The target was organic hydroperoxide resistance protein, with the sequence: MYKTEVTSHGGREGTVRSSDGHLELQVGMPGAGGDATNPEQLFAAGYAACYHSALKSIAQSKKIDTEGSEVIAHVSLHKGDDGYMLSAVLEVKIPGLDESQIMELAEAAHQMCPYSKATRGNIAVDLKATTV

The starting binder was a nanobody (VHH) of 114 residues: QVQLQESGGGLVQAGGSLRLSCAASGSTSSITIMGWYRQAPGKQREFVAISGKRNTFYAGSVKGRFTISRDNAKNTVYLQMNSLEPEDTAVYYCNVIGLRREYWGQGTQVTVSA

Structure prediction before any mutation:
């Protein structure tokens, strides 16, 4: 089991800091300048990285080379009358594969990825294969 | 580019129903998430319902009354609005999220009279 701790001070205008010091970021409003991030970027970063690892693991078990692959997490924030909701598109690029091959891997990764499991049933998450 | 054409708005009495449609045309291969927003006079545009290819989500005030659906072959998204209330009066906008930008329709007026 792996456990990590991240402390927020000041919310969307403040800092996030991990107990081990490996994550230390300023959090600010979009367009505030400098090196501030925001909760939507942090969600997108974690999802993209975690999903990409699941994708590579699935591909390795099938003897498929993922050299040069990319996952882009397109995260949107929607304002409704009862609060905010996220949505995401996971765009997958794998050099040398066609759209159906990429989508097969993407679907399998979407079943295994912890972020996909955490969000299923709560927000819209779509997959997009982009050939290169 | 993606072009969006809404239809189905109008005037209806409270408790009535309307069905909105939005057909997408143009460079539609990049379309992933489609949805409906609404804007009442003097208010910000707010999400009503969104549909990914596999699941749907609703704003709290419309759950159980509105149903979003889509026909992927026709690149068309629908909003069935039942049990309409005066508070549902707004301009309803179709929204499509592509990979690099979002697209909006010109809006269709829904007016619910008491």
């Amino acid at each position: 089991m792996y456990k990590t701790e991240v402390t927020s001070h000041g919310g969307r205008e403040g800092t996030v800091r991990s107990s081990d010091g490996h994550l230390e970021l300023q959090v600010g409003m979009p367009g505030a300048g400098g090196d501030a991030t925001n909760p939507e970027q942090l969600f997108a970063a974690g999802y993209a990285a975690c999903y990409h690892s699941a994708l590579k693991s699935i591909a390795q078990s099938k003897k498929i080379d993922t050299e040069g692959s990319e996952v882009i997490a397109h995260v949107s924030l929607h304002k409704g009358d009862d609060g905010y909701m996220l949505s995401a598109v996971l765009e997958v690029k794998i050099p040398g594969l066609d759209e159906s091959q990429i989508m097969e891997l993407a679907e399998a990764a979407h079943q295994m990825c912890p972020y996909s499991k955490a969000t299923r049933g709560n927000i819209a998450v779509d997959l997009k294969a982009t050939t290169v | 580019q993606v072009q969006l054409q809404e239809s189905g708005g109008g005037l209806v009495q409270a408790g009535g129903s309307l069905r909105l449609s939005c057909a997408a045309s143009g460079s539609t291969s990049s379309i992933t998430i489609m949805g409906w927003y609404r804007q009442a006079p003097g208010k910000q545009r707010e999400f009503v319902a969104i549909s990914g290819k596999r699941n749907t989500f609703y704003a709290g005030s419309v759950k159980g009354r509105f149903t979003i659906s889509r026909d992927n072959a026709k690149n068309t998204v629908y909003l069935q609005m039942n049990s309409l209330e005066p508070e549902d009066t707004a301009v309803y906008y179709c929204n499509v999220i592509g990979l690099r930008r979002e697209y909006w329709g010109q809006g269709t007026q829904v007016t619910v009279s008491a």

The site spanned the target strands bearing H74, H78, M85, V89, E91, D126 and K128, the loops G80–D82 and G121–A124, and the helical residue E107. The binder's CDR1 lay over V89 and D126, CDR2 reached the G121–A124 loop and E107, and CDR3 met H74, E91 and K128. Framework residues, notably Y37 and F47, engaged the stretch from H78 to D82.

Residues are numbered sequentially along each chain, rather than by an antibody scheme, and every replacement was made in the binder. All structures and effects on binding were computational judgements drawn from predicted complexes, and none was measured.

## Step 1: I33N

In CDR1, I33 rested against the target's V89 and D126. Predicted affinity after I33N stood below that of the starting design, which was retained. The variant could not be placed reliably on the target. A polar amide was probably a poor substitute for a branched hydrocarbon beside the nonpolar V89.

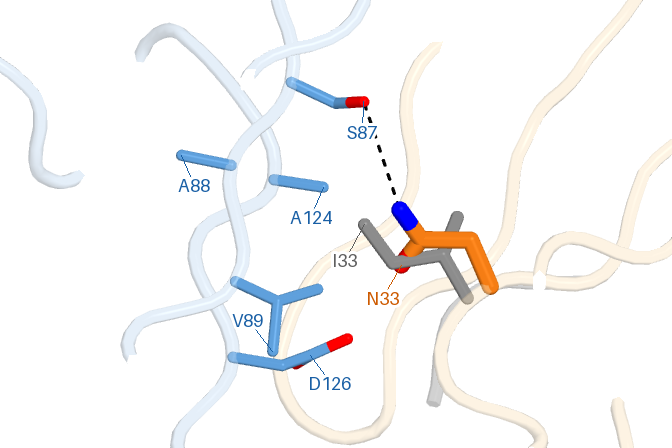
I33N near target residues V89, A124 and D126, with the old side chain in gray, the new one in orange and the target's residues in blue. Dashes in these pictures mark polar contacts in a single prediction; some don't hold up in repeat predictions, and the text doesn't count them.

## Step 2: F57W

The ring of F57, in CDR2, covered the target's M85 and the loop from G121 to A124. With F57W, modelled binding went down, and the replacement was dropped. No dependable binding geometry emerged. Tryptophan preserved aromatic character, so its larger indole may have fitted this patch less well.

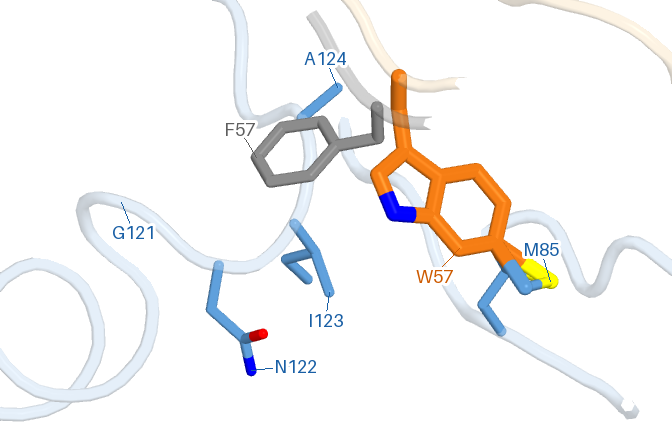
F57W beside target M85 and the G121–A124 loop.

## Step 3: A59L+L99V

A59, in CDR2, only grazed the target's D81 and D82. L99, in CDR3, lay against H74, E91 and K128 and made a backbone hydrogen bond to H74. The A59L+L99V variant was predicted to engage the target less strongly than the starting design and was discarded. Its placement was uncertain. Added hydrophobic bulk beside two aspartates or a shorter side chain at 99 could each have been responsible.

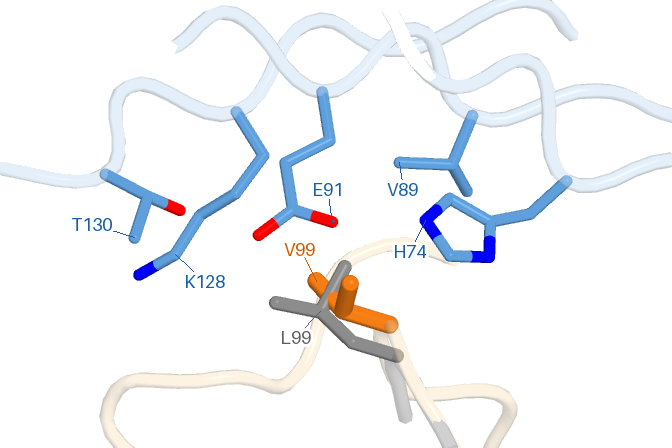
L99V with target residues H74, E91 and K128.

## Step 4: R54S+L99R

R54, in CDR2, formed a salt bridge with the target's E107, while L99 contacted H74, E91 and K128. Once R54S+L99R was in the sequence, expected affinity was lower, and the starting design stayed in place. The prediction did not settle on a trustworthy complex. Serine could not maintain the salt bridge, and arginine at 99 would have faced the like-charged K128 as well as E91, but these effects were not separated.

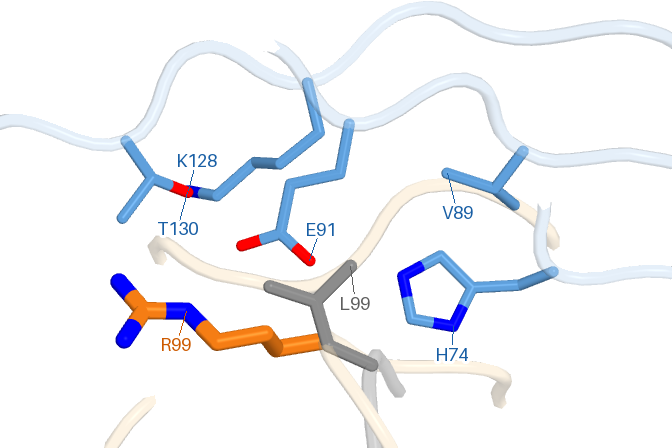
L99R among target residues H74, E91 and K128.

## Step 5: E102D

E102, in CDR3, had no persistent contact with the target. Following E102D, computed affinity increased relative to the starting design, and this variant became the best design so far. D102, with the same charge on a shorter side chain, also stayed clear of the target. The contacts did not explain the gain.

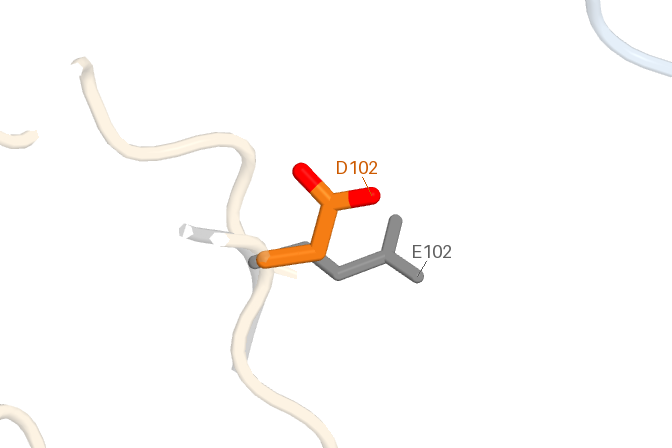
E102D, with no target residue near enough to be drawn.

## Step 6: T32S+N95H

T32, in CDR1, leaned on the target's V89, whereas N95, at the base of CDR3, made no lasting contact. The T32S+N95H variant was predicted to associate more readily than the best design so far, and both replacements were carried forward.

S32 kept the V89 contact and hydrogen-bonded to D126, while H95 brushed the target's H78. The binder's I31 gained a backbone hydrogen bond to K128, although its K53 also came close to that like charge. Removing the threonine methyl may have let the hydroxyl turn toward D126, but neither replacement was tested alone.

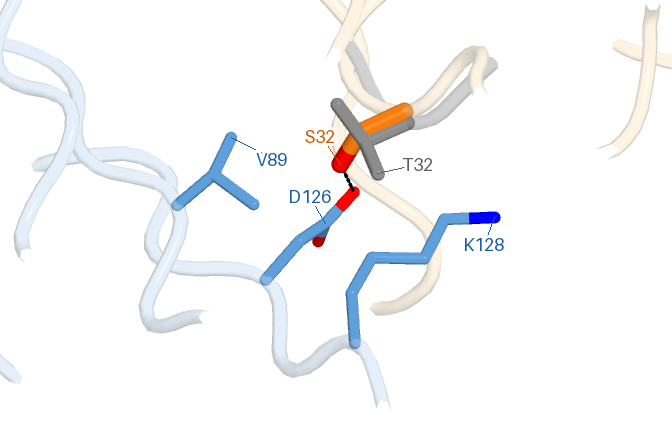
T32S beside target residues V89, D126 and K128.

## Step 7: R54H

R54 was still paired with the target's E107. Predicted affinity after R54H stood above that of the best design so far, and the replacement was kept. H54 made no regular contact with the target, so the salt bridge from this position appeared dispensable. Meanwhile, the binder's K53 no longer lay against D126 or close to K128. Relief of that lysine–lysine repulsion may have outweighed the lost ion pair.

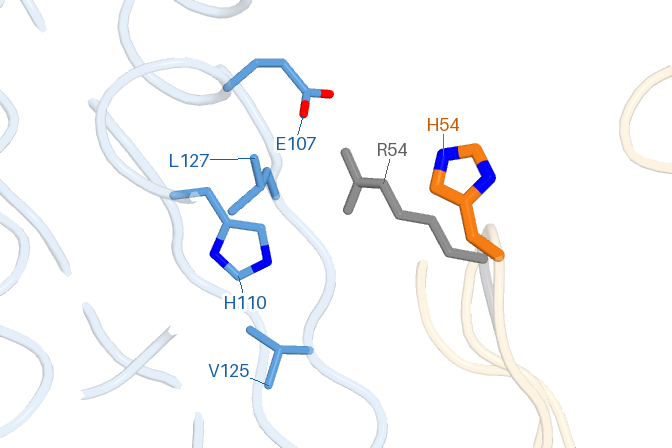
R54H near target residues E107, H110, V125 and L127.

## Step 8: I33N+N55K

I33 now sat against the target's V89 and A124, and N55, in CDR2, lightly touched I123 and A124. With I33N+N55K, modelled binding went down sharply, and the pair was rejected.

N33 made only glancing contacts with S87, A88, V89, A124 and D126, and K55 just reached G121. In the framework, E46 lost its salt bridge to the target's K79 and its contact with G80, and F47 no longer pressed against K79. Given step 1, the loss of nonpolar packing at 33 was the likelier cause.

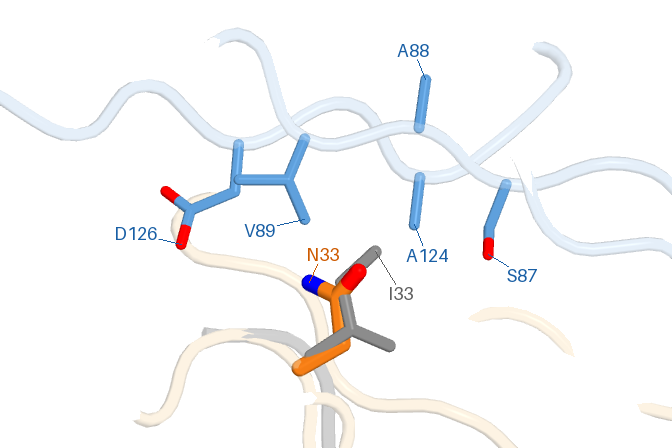
I33N, from the I33N+N55K variant, near target residues S87, V89, A124 and D126.

## Step 9: I33N

I33N was next made alone in the same background, removing the isoleucine that touched the target's V89 and A124. The variant was predicted to engage the target far less strongly than the best design so far and was set aside. It could not be positioned with any certainty. This replacement was therefore sufficient for a large loss, supporting a need for a hydrophobic side chain here.

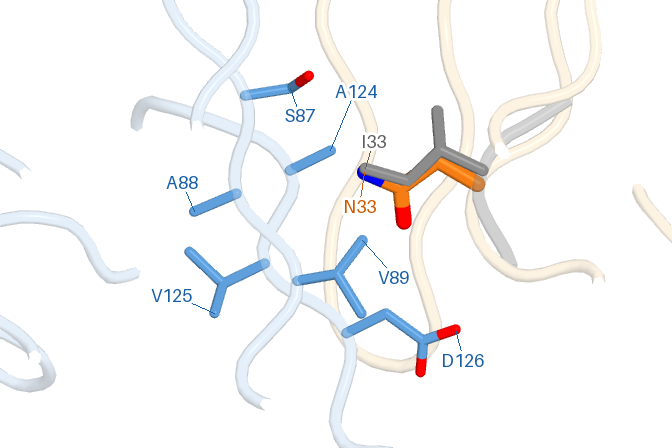
I33N alone, with target residues V89, A124 and D126.

## Step 10: N55K+T56S

N55 had only marginal contact with the target's I123 and A124, and its CDR2 neighbour T56 had no steady partner. Once N55K+T56S was in the sequence, expected affinity was higher, and the variant became the best design so far.

K55 lay along the target's G121 and hydrogen-bonded to its backbone, while S56 remained out of contact. The binder's S32 settled against D126, although K53 lost its backbone hydrogen bond to D126 and F47 its packing against K79. The long lysine plausibly reached a backbone carbonyl that asparagine could not, but a contribution from T56S was not excluded.

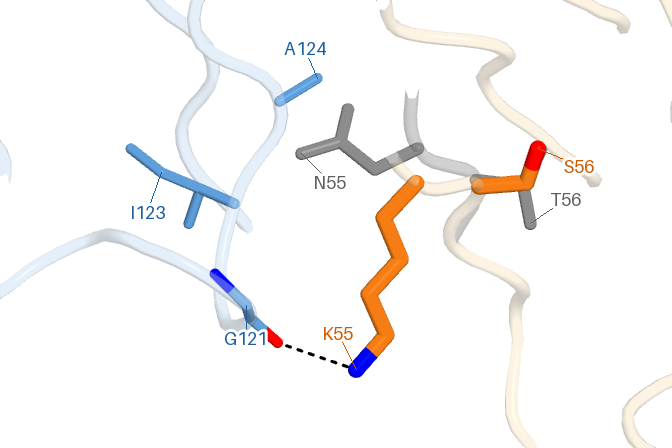
N55K+T56S beside target residues G121, I123 and A124.

## Step 11: S32G

S32 fitted against the target's V89, D126 and K128 and hydrogen-bonded to D126. Following S32G, computed affinity decreased greatly relative to the best design so far, so serine was retained. G32 merely skimmed V89 and D126. Removing the side chain eliminated both the hydroxyl and its packing, and glycine may also have made CDR1 more flexible.

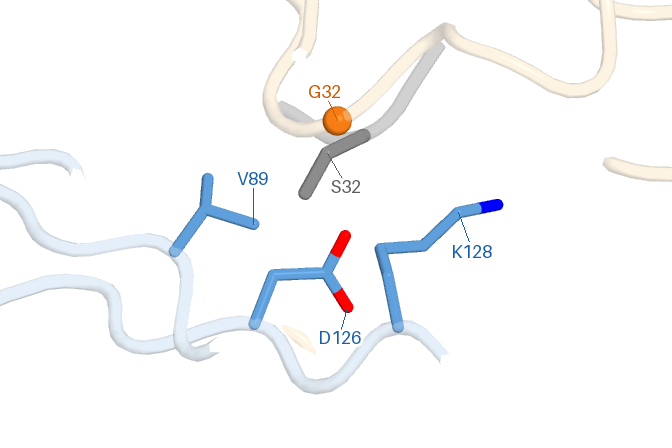
S32G with target residues V89, D126 and K128.

## Step 12: F57I+L99V

F57 spanned the target's M85 and G121–A124, and L99 rested on E91 and K128. The F57I+L99V variant was predicted to associate much less readily than the best design so far and was not pursued.

I57 retained M85, I123 and A124 but lost G121 and N122, whereas V99 touched H74, E91 and K128. The binder's F47 and K53 recovered their contacts with K79 and D126, respectively, but S32 no longer packed against D126 or K128, nor I33 against A124. Isoleucine may have covered the loop less well than a flat ring, although L99V could have shared in the loss.

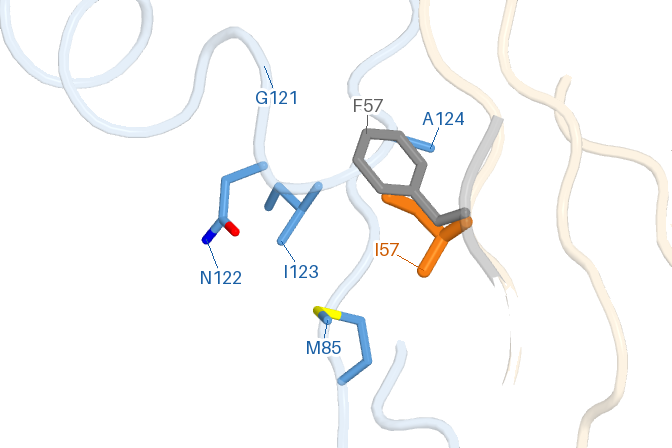
F57I against target M85 and the G121–A124 loop.

## Step 13: A59K

A59 lay at the edge of contact with the target's D81 and D82. Predicted affinity after A59K stood far below that of the best design so far, and alanine was kept.

K59 did form a salt bridge with D81, and the framework residues Q44 and E46 gained hydrogen bonds to K79 and the D81 backbone, respectively. However, the binder's G60 lost its backbone hydrogen bond to D81, F47 its contact with G80, and S32 its packing against D126. Accommodating the long side chain apparently disturbed the fit by more than the new ion pair repaid.

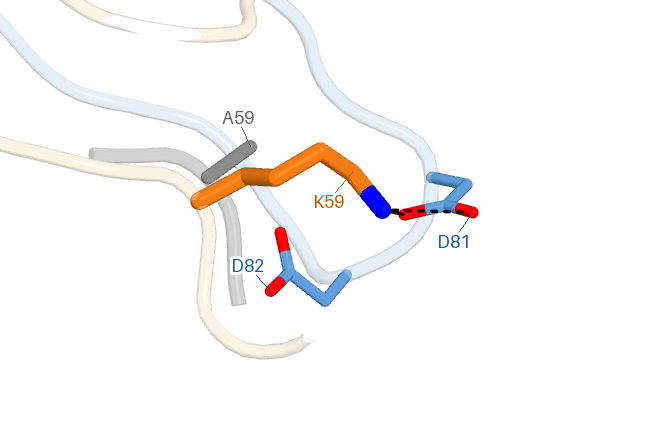
A59K beside target residues D81 and D82.

## Step 14: S32Y+K55N

S32 was hydrogen-bonded to the target's D126, and K55 to the backbone of G121. With S32Y+K55N, modelled binding fell steeply, and neither replacement was adopted.

Y32 still contacted V89, D126 and K128, but its hydrogen bond went to K128 instead of D126. The binder's S29 and I31 both lost their backbone hydrogen bonds to K128, and I33 lost A124, although K53 regained its bond to D126. N55 only brushed the G121–A124 loop. The bulky ring probably displaced CDR1, with the lost lysine bond a possible further cost.

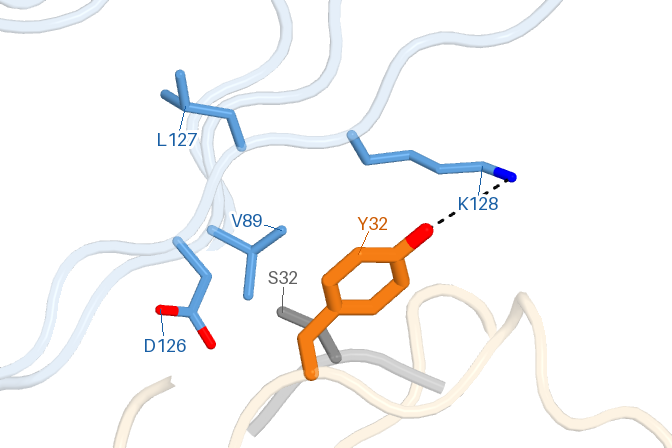
S32Y near target residues V89, D126 and K128.

## Step 15: S32Y+L99A

S32 and L99 both touched the target's K128, with S32 also meeting V89 and D126, and L99 meeting E91. The S32Y+L99A variant was predicted to engage the target far less strongly than the best design so far and was discarded. No reliable arrangement of the complex was found. Crowding at 32 and lost packing at 99 were both plausible causes.

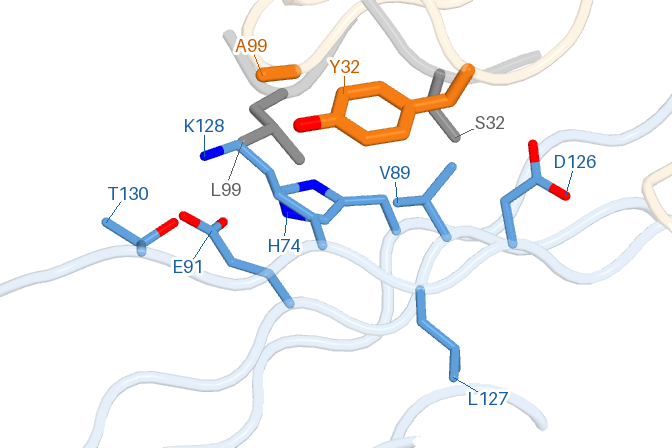
S32Y+L99A with target residues V89, E91, D126 and K128.

## Step 16: I33S+F57W

I33 lay on the target's V89 and A124, and F57 on M85 and G121–A124. Once I33S+F57W was in the sequence, expected affinity was much lower, and the best design so far was unchanged. The variant's orientation on the target remained unresolved. A polar residue at 33 and tryptophan at 57 had each been unfavorable alone, so both may have contributed.

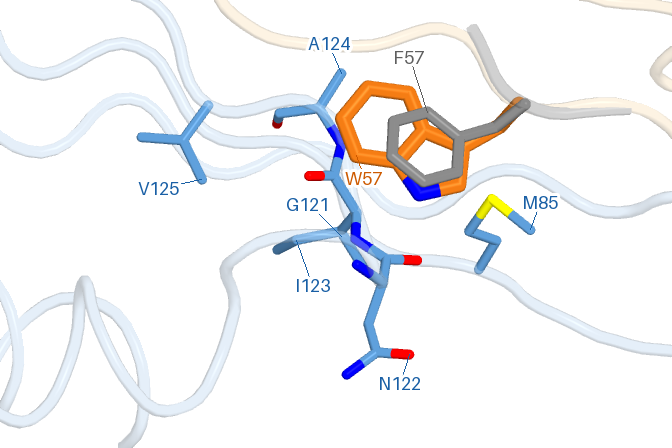
F57W near target M85 and G121–V125, with the variant laid onto the earlier design's pose.

## Step 17: G52A

G52, in CDR2, made only faint contact with the target's A124. Following G52A, computed affinity decreased relative to the best design so far, and glycine was retained. The new methyl group pressed against A124, and the binder's K53 regained its backbone hydrogen bond to D126. However, packing was lost between I33 and A124, S32 and D126, and I50 and H78. Even this small addition seemed to push neighbouring binder residues off the target.

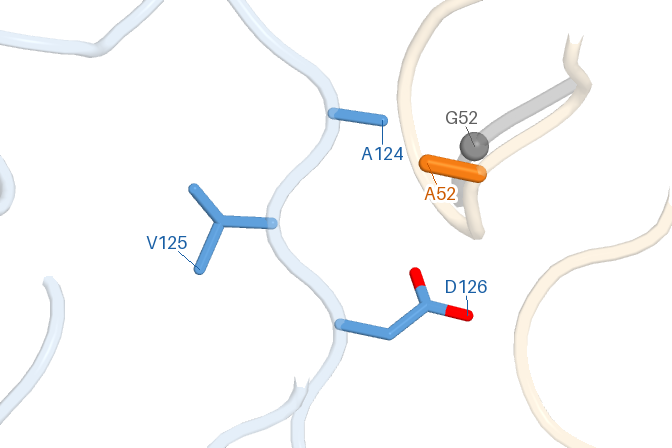
G52A beside target residues A124, V125 and D126.

## Step 18: H95I+R100E

In CDR3, H95 grazed the target's H78, and R100 formed a salt bridge with E91. The H95I+R100E variant was predicted to associate less readily than the best design so far and was rejected. Neither new residue held a contact with the target, and the binder's S32 no longer packed against D126. Reversing the charge opposite E91 was the most obvious explanation, although the effect of H95I was not isolated.

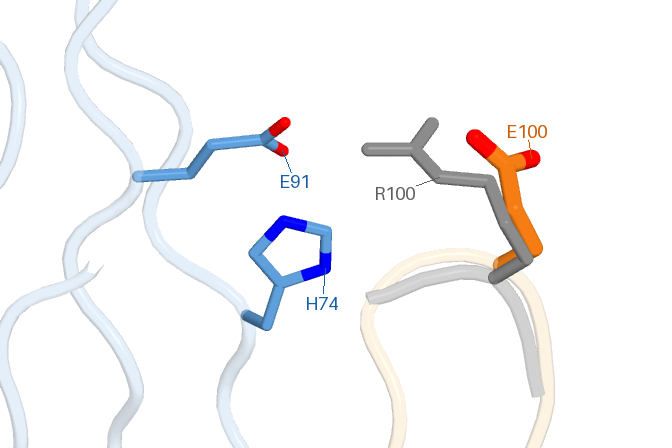
R100E near target residues H74 and E91.

## The resulting design

The best design overall was that of step 10, carrying T32S+R54H+N55K+T56S+N95H+E102D. Its predicted binding was far better than that of the starting design, and its interface was modelled with confidence.

Its sequence was: QVQLQESGGGLVQAGGSLRLSCAASGSTSSISIMGWYRQAPGKQREFVAISGKHKSFYAGSVKGRFTISRDNAKNTVYLQMNSLEPEDTAVYYCHVIGLRRDYWGQGTQVTVSA

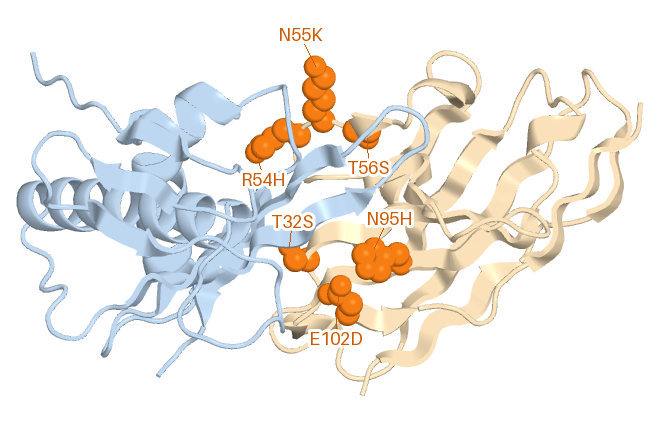
The whole final complex, with the target in pale blue, the binder in pale orange and the side chains that differ from the start as orange spheres.

The predictions favored a binder with two nonpolar anchors: isoleucine at 33 against the target's V89 and A124, and phenylalanine at 57 across M85 and G121–A124. At 32 they favored a small hydroxyl side chain that bonded to D126 while the backbone of S29 and I31 held K128. Leucine at 99, against E91 and K128, was never bettered, though it was only replaced in combination.

Around these positions, the favored design placed the basic residues K53 at the target's E107, K55 at the G121 backbone and R100 at E91, with no salt bridge needed from 54. Its framework residues Y37, F47, G60 and S61, which were never varied, held the H78–D82 stretch.

The predictions argued against polar residues at 33, tryptophan at 57, glycine at 32 and added bulk at 52 or 59. Less directly, they also argued against tyrosine at 32, isoleucine at 57 and an acid at 100. A new contact, even a salt bridge, was not favored when it came at the expense of the surrounding fit.